# Reading side-chain swaps in a nanobody against Lsr2

Target, Lsr2 protein from Actinomycetes (possibly a single domain): MIVQLSADSAHVAEPDDCARLHVTTSLPADAVDGALRGAGIGRLDAEDALLDLEVLRTRARAGAREPDWDEKWTKMIDYARSKGWVTPDDGAVRAHVEYGADR

Starting nanobody: EVQLLESGGGEVQPGGSLRLSCAASGSTFSLYDSSWYRQAPGKQREWVSTITNNGNTEYAESVKGRFTISRDNAKNTLYLQMSSLRAEDTAVYYCARERPDGYNEDGALAYWGQGTLVTVKP

Here is the predicted structure of the unmutated complex.
């Protein structure tokens, strides 16, 4: 799934693809933290996005079509947890930010 | 932006030793798994060694007992200590650090360095 970040919104594209998770944006790097917070989906920590897990799940689930999506979501987050990419409070998950990709 | 820069390559006699370094800027090694790969002329890139974010190490069979991967988090630097070098170790050596965008065991994506050449003379 892809979080498409603009200055004032975040859209979850490809929510059925639980093998990938990253943020795409045409924003400059110094605008990304404010945009993530303003969209209510997360914040920036160094080069990575910290995406709020409850918010991400809700927005992705709304667009998901696969009948096994909840199982695929759980496997994706379990993998991220095993890598140390989930915050200790299980509140957020790390995702790469891809610059220069616009929509 | 994350950048990786390898150094320490050069020419060495068989049985010799080299220490490769990979300095990171714009991020750290400590949160992520990091690896060395190598590519000999006309061959596919091959995995050499990995150090996990927890400090566990793994090695390709061809280098076990001769190569040691390590990390210095204070210097933000990955190392490969190579000893008992052989002609078949001649390659461009690359460091790689995983990115958090491949969310399964099959799809690891990485930042890559530009490579450093190691030549073991015949």
């Amino acid at each position: 799934m892809i979080v498409q970040l603009s200055a004032d919104s975040a859209h979850v594209a490809e929510p059925d693809d639980c093998a990938r998770l990253h943020v795409t944006t045409s924003l400059p790097a110094d605008a990304v933290d404010g945009a993530l917070r303003g969209a209510g989906i997360g914040r920036l920590d160094a080069e990575d996005a910290l995406l709020d897990l409850e918010v991400l799940r809700t927005r992705a689930r709304a667009g998901a079509r696969e009948p096994d999506w909840d199982e695929k979501w759980t496997k994706m987050i379990d993998y991220a947890r095993s890598k140390g990419w989930v915050t200790p409070d299980d509140g957020a998950v790390r995702a790469h930010v891809e610059y220069g990709a616009d929509r | 932006e994350v950048q990786l820069l390898e150094s320490g390559g050069g020419e060495v006699q068989p049985g010799g030793s080299l220490r490769l370094s990979c300095a990171a800027s714009g991020s750290t090694f400590s949160l992520y798994d990091s690896s060395w790969y190598r590519q000999a002329p006309g061959k596919q890139r091959e995995w050499v060694s990995t150090i996990t974010n927890n400090g566990n190490t793994e090695y390709a069979e061809s280098v076990k007992g001769r190569f040691t991967i390590s990390r210095d988090n204070a210097k933000n630097t990955l190392y490969l200590q190579m000893s008992s070098l052989r002609a078949e170790d001649t390659a461009v050596y690359y460091c790689a650090r995983e990115r958090p965008d491949g969310y399964n065991e099959d799809g690891a994506l990485a930042y890559w360095g530009q490579g450093t050449l190691v030549t073991v003379k015949p």

The target site includes acidic Glu47 and Asp48, a helix bearing Met76, Tyr79, Ala80 and Lys83, and loop and strand residues around Arg20, Trp85 and His96. Numbering is sequential along each chain. All structures and outcomes here are computed predictions, untested by experiment.

Each mutant makes one swap in the binder and is compared with the running best, initially the starting nanobody. A swap is carried forward only where stated.

## Arginine in place of Asn53

Q: Asn53 in CDR2 hydrogen-bonds to the backbone of target Lys83. Does arginine compromise recognition?

A: Yes, predicted recognition suffers. The mutant has no reliably modelled pose; a long, positive side chain may sit poorly beside that lysine.

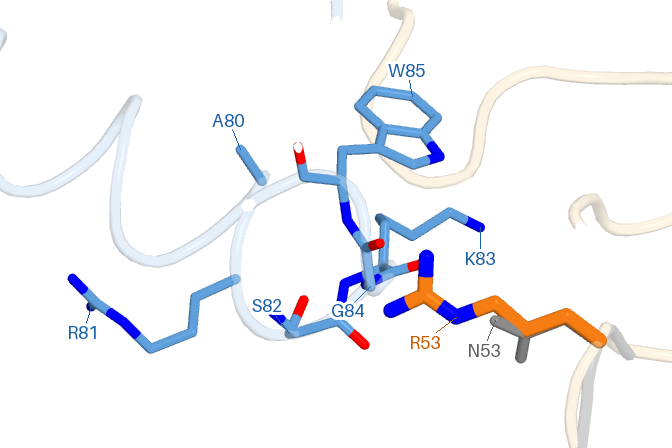
Arginine (orange) in place of Asn53 (gray), overlaid on the earlier pose, with target residues Ala80 through Trp85 (blue). Each close-up shows one of several predicted models, with close polar atoms joined by dashes; the description keeps to bonds found in a majority of the models.

## Aspartate in place of Glu105

Q: Glu105 in CDR3 rests against target Tyr79. In what direction, if any, would aspartate move binding?

A: Predicted binding stays about level. The shorter side chain only grazes Tyr79, while binder Asp101 gains a salt bridge to target Arg20. The tyrosine contact may matter little.

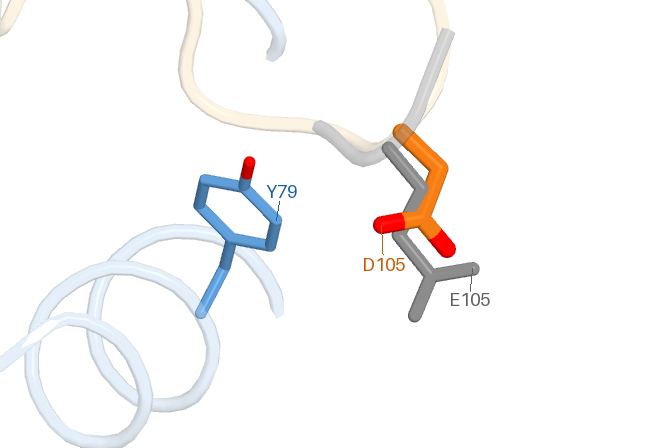
Aspartate in place of Glu105, with target Tyr79.

## Arginine in place of Glu105

Q: What does reversing the charge of Glu105, beside target Tyr79, do to affinity?

A: Nothing meaningful; predicted affinity holds steady. Arginine also just brushes Tyr79, suggesting that this position is indifferent to charge.

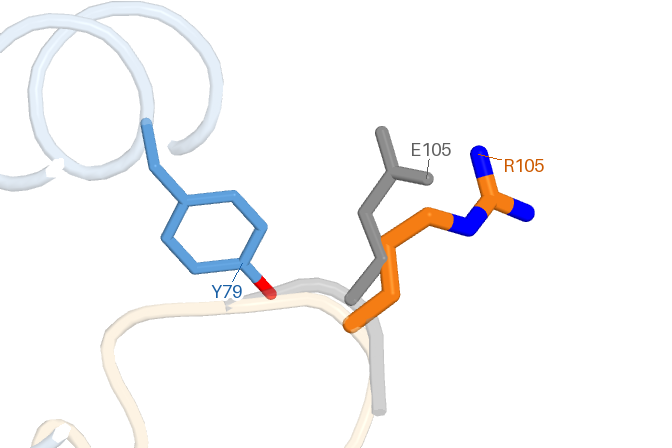
Arginine in place of Glu105, with target Tyr79.

## Lysine in place of Tyr32

Q: Tyr32 in CDR1 hydrogen-bonds to target Asp48 and leans on Trp85. Does lysine compromise recognition?

A: Yes, severely in the prediction, and no dependable pose emerges. A charge complementary to Asp48 apparently cannot replace the ring and hydroxyl.

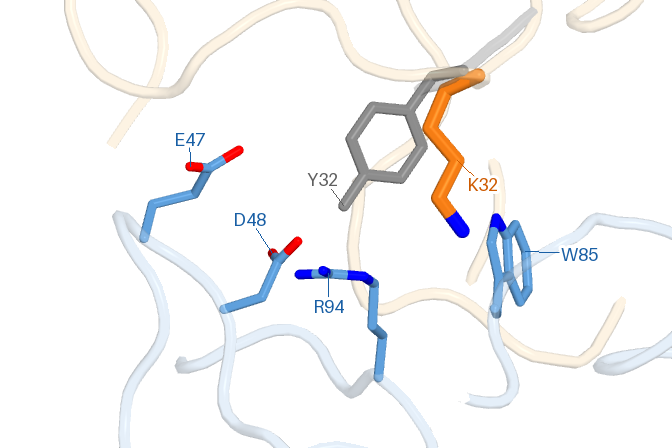
Lysine in place of Tyr32, overlaid on the earlier pose, with target Glu47, Asp48, Trp85 and Arg94.

## Tyrosine in place of Leu109

Q: Leu109 in CDR3 makes no lasting target contact. Which way, if any, would tyrosine move binding?

A: Upward, by prediction, so this mutant becomes the running best. Tyr109 lies against target Arg20, and binder Asp101 gains a salt bridge to Arg20 and contact with target His22. An aromatic face suits arginine, and these gains probably outweigh binder Arg99 now sitting near Arg20's positive charge.

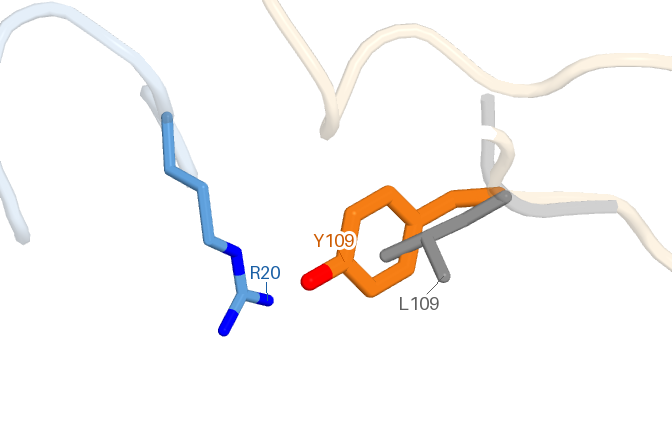
Tyrosine in place of Leu109, with target Arg20.

## Arginine in place of Tyr32

Q: Tyr32 links target Asp48 and Trp85. What does arginine here do to affinity?

A: It sharply lowers predicted affinity and leaves the pose uncertain. Both positive replacements fare badly, suggesting that tyrosine's shape matters more than charge pairing.

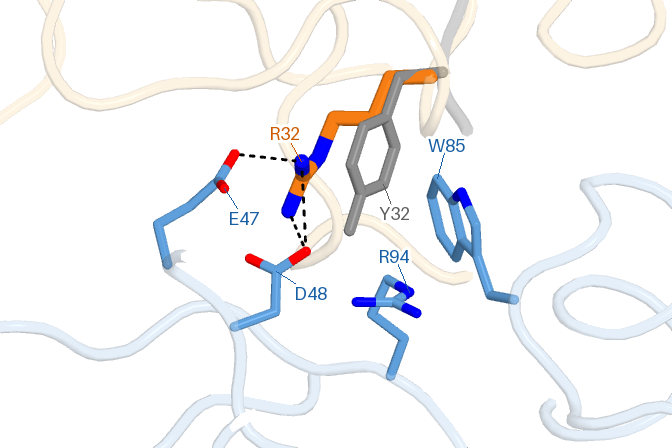
Arginine in place of Tyr32, with target Glu47, Asp48, Trp85 and Arg94.

## Proline in place of Asn53

Q: Asn53 hydrogen-bonds to the target backbone at Lys83. Does proline compromise recognition?

A: Yes, modelled recognition weakens. Proline holds no contact, and binder Tyr111 loses its packing against target His96, although binder Ser27 gains a hydrogen bond to target Glu47. Both swaps here suggest that asparagine's compact amide fits this spot.

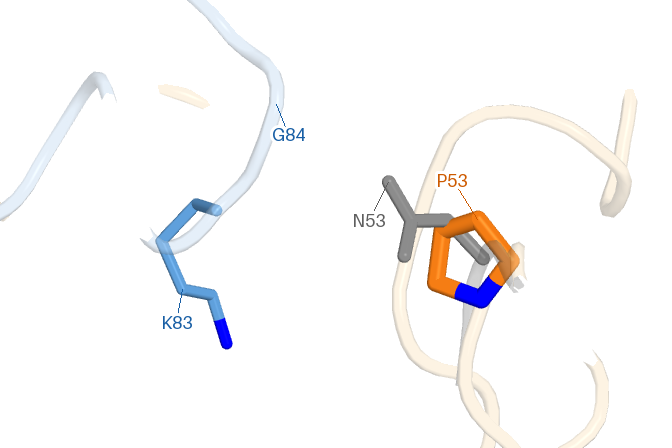
Proline in place of Asn53, with target Lys83 and Gly84.

## Asparagine in place of Thr28

Q: Thr28 in CDR1 hydrogen-bonds through its backbone to target Glu47. In what direction, if any, would asparagine move binding?

A: Predicted binding moves upward, and the swap joins Tyr109 in the running best. Asn28 keeps that bond, nestles against Glu47, and adds hydrogen bonds to target Asp48 and the Asp45 backbone. Its amide probably suits this oxygen-rich patch.

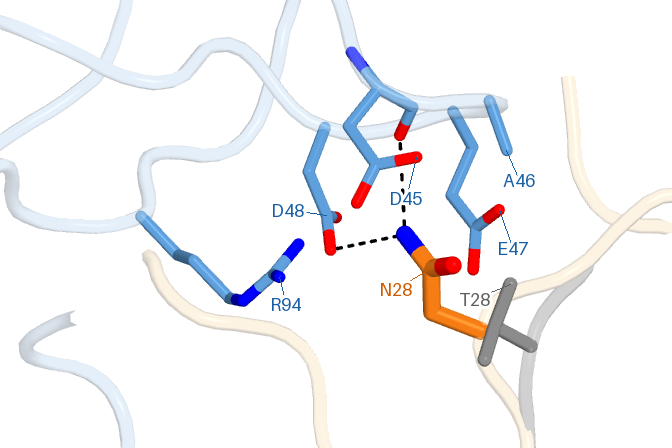
Asparagine in place of Thr28, with target Asp45 through Asp48 and Arg94.

## Asparagine in place of Arg97

Q: Arg97 in CDR3 forms a salt bridge with target Glu47. What does asparagine do to affinity?

A: It greatly lowers computed affinity. Asn97 keeps no consistent contact, presumably because it lacks both reach and charge.

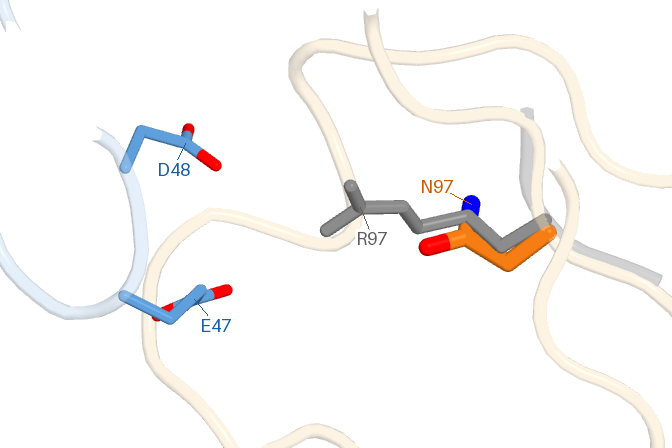
Asparagine in place of Arg97, with target Glu47 and Asp48.

## Isoleucine in place of Glu98

Q: Binder Glu98 in CDR3 forms a salt bridge with target Lys83 and touches Trp85. Does isoleucine compromise recognition?

A: Yes, predicted recognition falls steeply. Ile98 holds neither contact, and binder Asn28 loses its backbone bond to target Glu47. The missing charge pair is the likeliest cause.

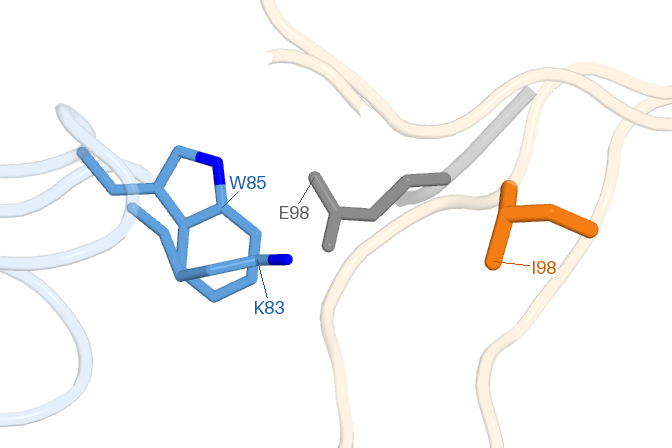
Isoleucine in place of Glu98, with target Lys83 and Trp85.

## Isoleucine in place of Asn28

Q: Asn28 hydrogen-bonds with target Asp45, Glu47 and Asp48. Which way, if any, would isoleucine move binding?

A: Far downward, in the prediction. Ile28 touches only target Ala46, while binder Tyr32 loses packing against Asp48 and binder Asp101 loses a hydrogen bond to target His22. A hydrocarbon side chain probably leaves the acidic patch short of partners.

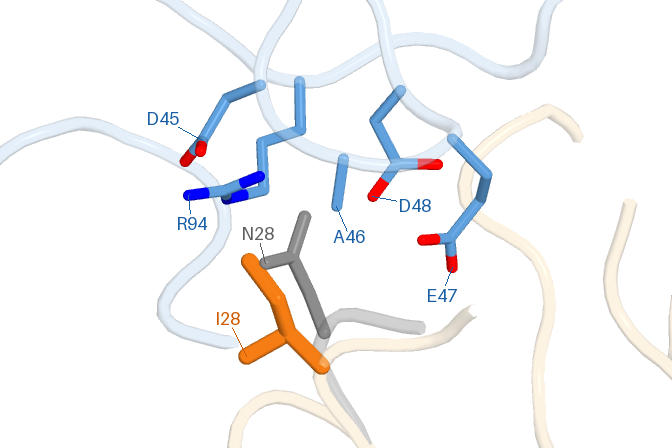
Isoleucine in place of Asn28, with target Asp45 through Asp48 and Arg94.

## Phenylalanine in place of Tyr103

Q: Tyr103 in CDR3 sits among target Arg20, Leu21, Met76, Ala80, Trp85 and Val93. Its backbone hydrogen-bonds to that of target Ala19, and its hydroxyl to that of Arg94. What does phenylalanine do to affinity?

A: It raises predicted affinity, joining Asn28 and Tyr109 in the running best. The packing and Ala19 bond persist; the Arg94 bond goes, as does binder Asp101's hydrogen bond to target His22. Contacts alone do not explain the gain, but burying a hydroxyl in this largely nonpolar pocket may cost more than its bond repays.

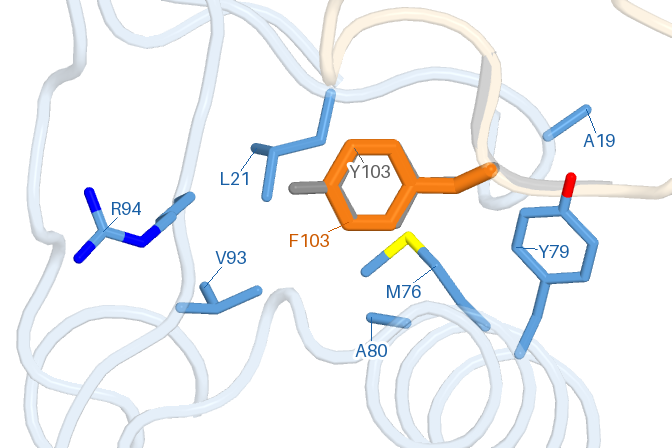
Phenylalanine in place of Tyr103, with target Ala19, Leu21, Met76, Tyr79, Ala80, Val93 and Arg94.

## Methionine in place of Ser27

Q: The backbone of Ser27 in CDR1 hydrogen-bonds to target Glu47. Does methionine compromise recognition?

A: Yes, the predicted loss is large, with no trustworthy pose. The longer side chain may crowd this part of the loop.

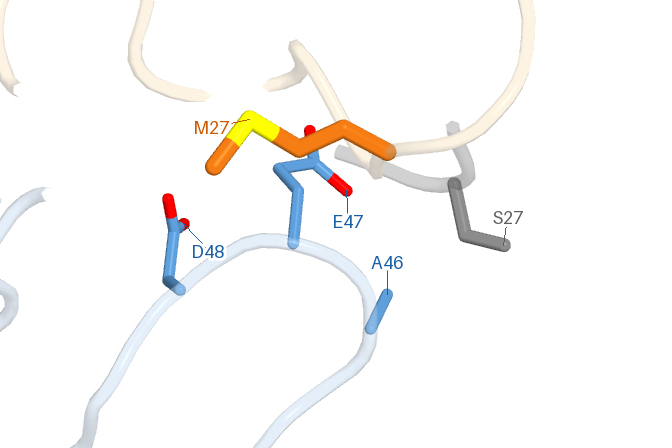
Methionine in place of Ser27, overlaid on the earlier pose, with target Ala46, Glu47 and Asp48.

## Histidine in place of Arg99

Q: Arg99 in CDR3 lies against target His96, near the similarly charged target Arg20. In what direction, if any, would histidine move binding?

A: Steeply downward, as modelled. His99 has no stable contact. Binder Val2 loses its contact with target Glu47, and binder Asn28 its bond to target Asp45, though new hydrogen bonds form elsewhere. Arginine's packing may help position the whole interface despite the nearby like charge.

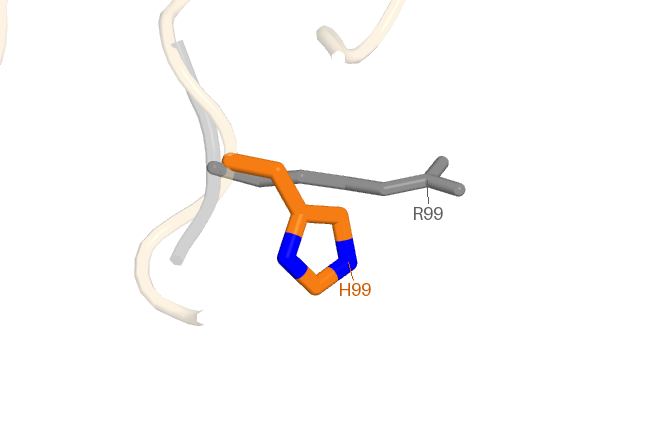
Histidine in place of Arg99, with the old binder overlaid on the new pose and no target residue near enough to draw.

## Valine in place of Gly102

Q: Gly102 in CDR3 only skims target Ala19, Tyr79 and Trp85. What does valine do to affinity?

A: It lowers expected affinity drastically. Valine skims the same residues, but binder Asp101 loses its packing and salt bridge with target Arg20. Glycine may allow a loop shape that its neighbour needs.

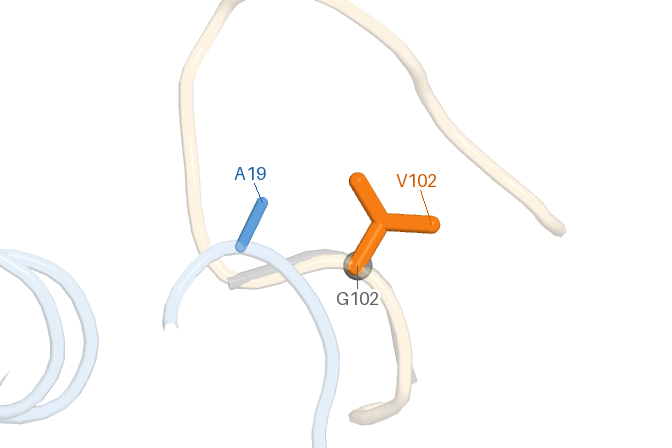
Valine in place of Gly102, with target Ala19.

## Valine in place of Asp101

Q: Asp101 in CDR3 touches target Arg20, His22 and His96, forms a salt bridge with Arg20, and pairs backbones with target Leu21. Does valine compromise recognition?

A: Yes, predicted recognition declines. Val101 retains only the Leu21 and His96 contacts, and binder Phe103 and Tyr109 both lose touch with Arg20. Binder Arg99 gains bonds to target His96 and target Glu98, apparently too little compensation. Aspartate probably holds Arg20 against the two rings.

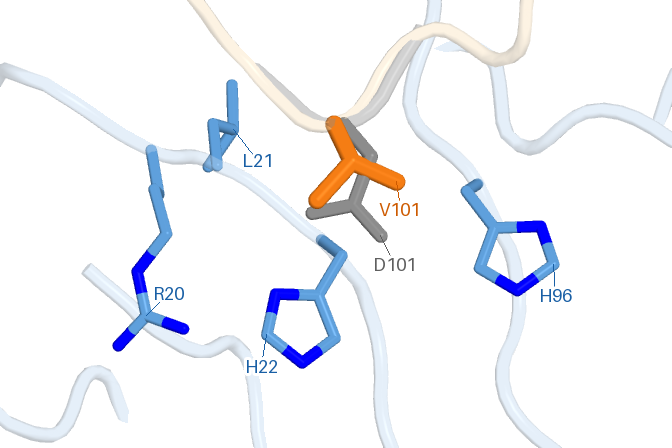
Valine in place of Asp101, with target Arg20, Leu21, His22 and His96.

## The final design and what the target wants

The overall best carries Asn28, Phe103 and Tyr109, and is predicted to bind far better than the starting nanobody, with a confidently modelled interface.

Final sequence: EVQLLESGGGEVQPGGSLRLSCAASGSNFSLYDSSWYRQAPGKQREWVSTITNNGNTEYAESVKGRFTISRDNAKNTLYLQMSSLRAEDTAVYYCARERPDGFNEDGAYAYWGQGTLVTVKP

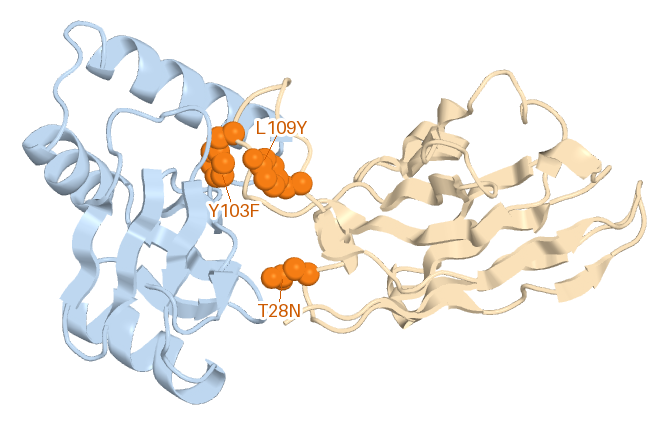
The final complex, with the target pale blue, the binder pale orange and the changed side chains as orange spheres.

The predictions favor polar partners for the target's acidic patch: asparagine at binder position 28, tyrosine at 32 and arginine at 97. Around target Lys83, they favor an acid at binder position 98 and asparagine at 53. The nonpolar pocket prefers phenylalanine to tyrosine at 103, target Arg20 suits aspartate at 101 with tyrosine at 109, and target His96 suits arginine at 99. Binder Asp33 and Pro100 also contact the target, but no mutant tests them.

Binder position 105 accepts either charge. The predictions disfavor added bulk at 27 or 102, positive charge at 32, branched nonpolar side chains at 28, 98 or 101, arginine or proline at 53, and shorter replacements for the arginines at 97 and 99.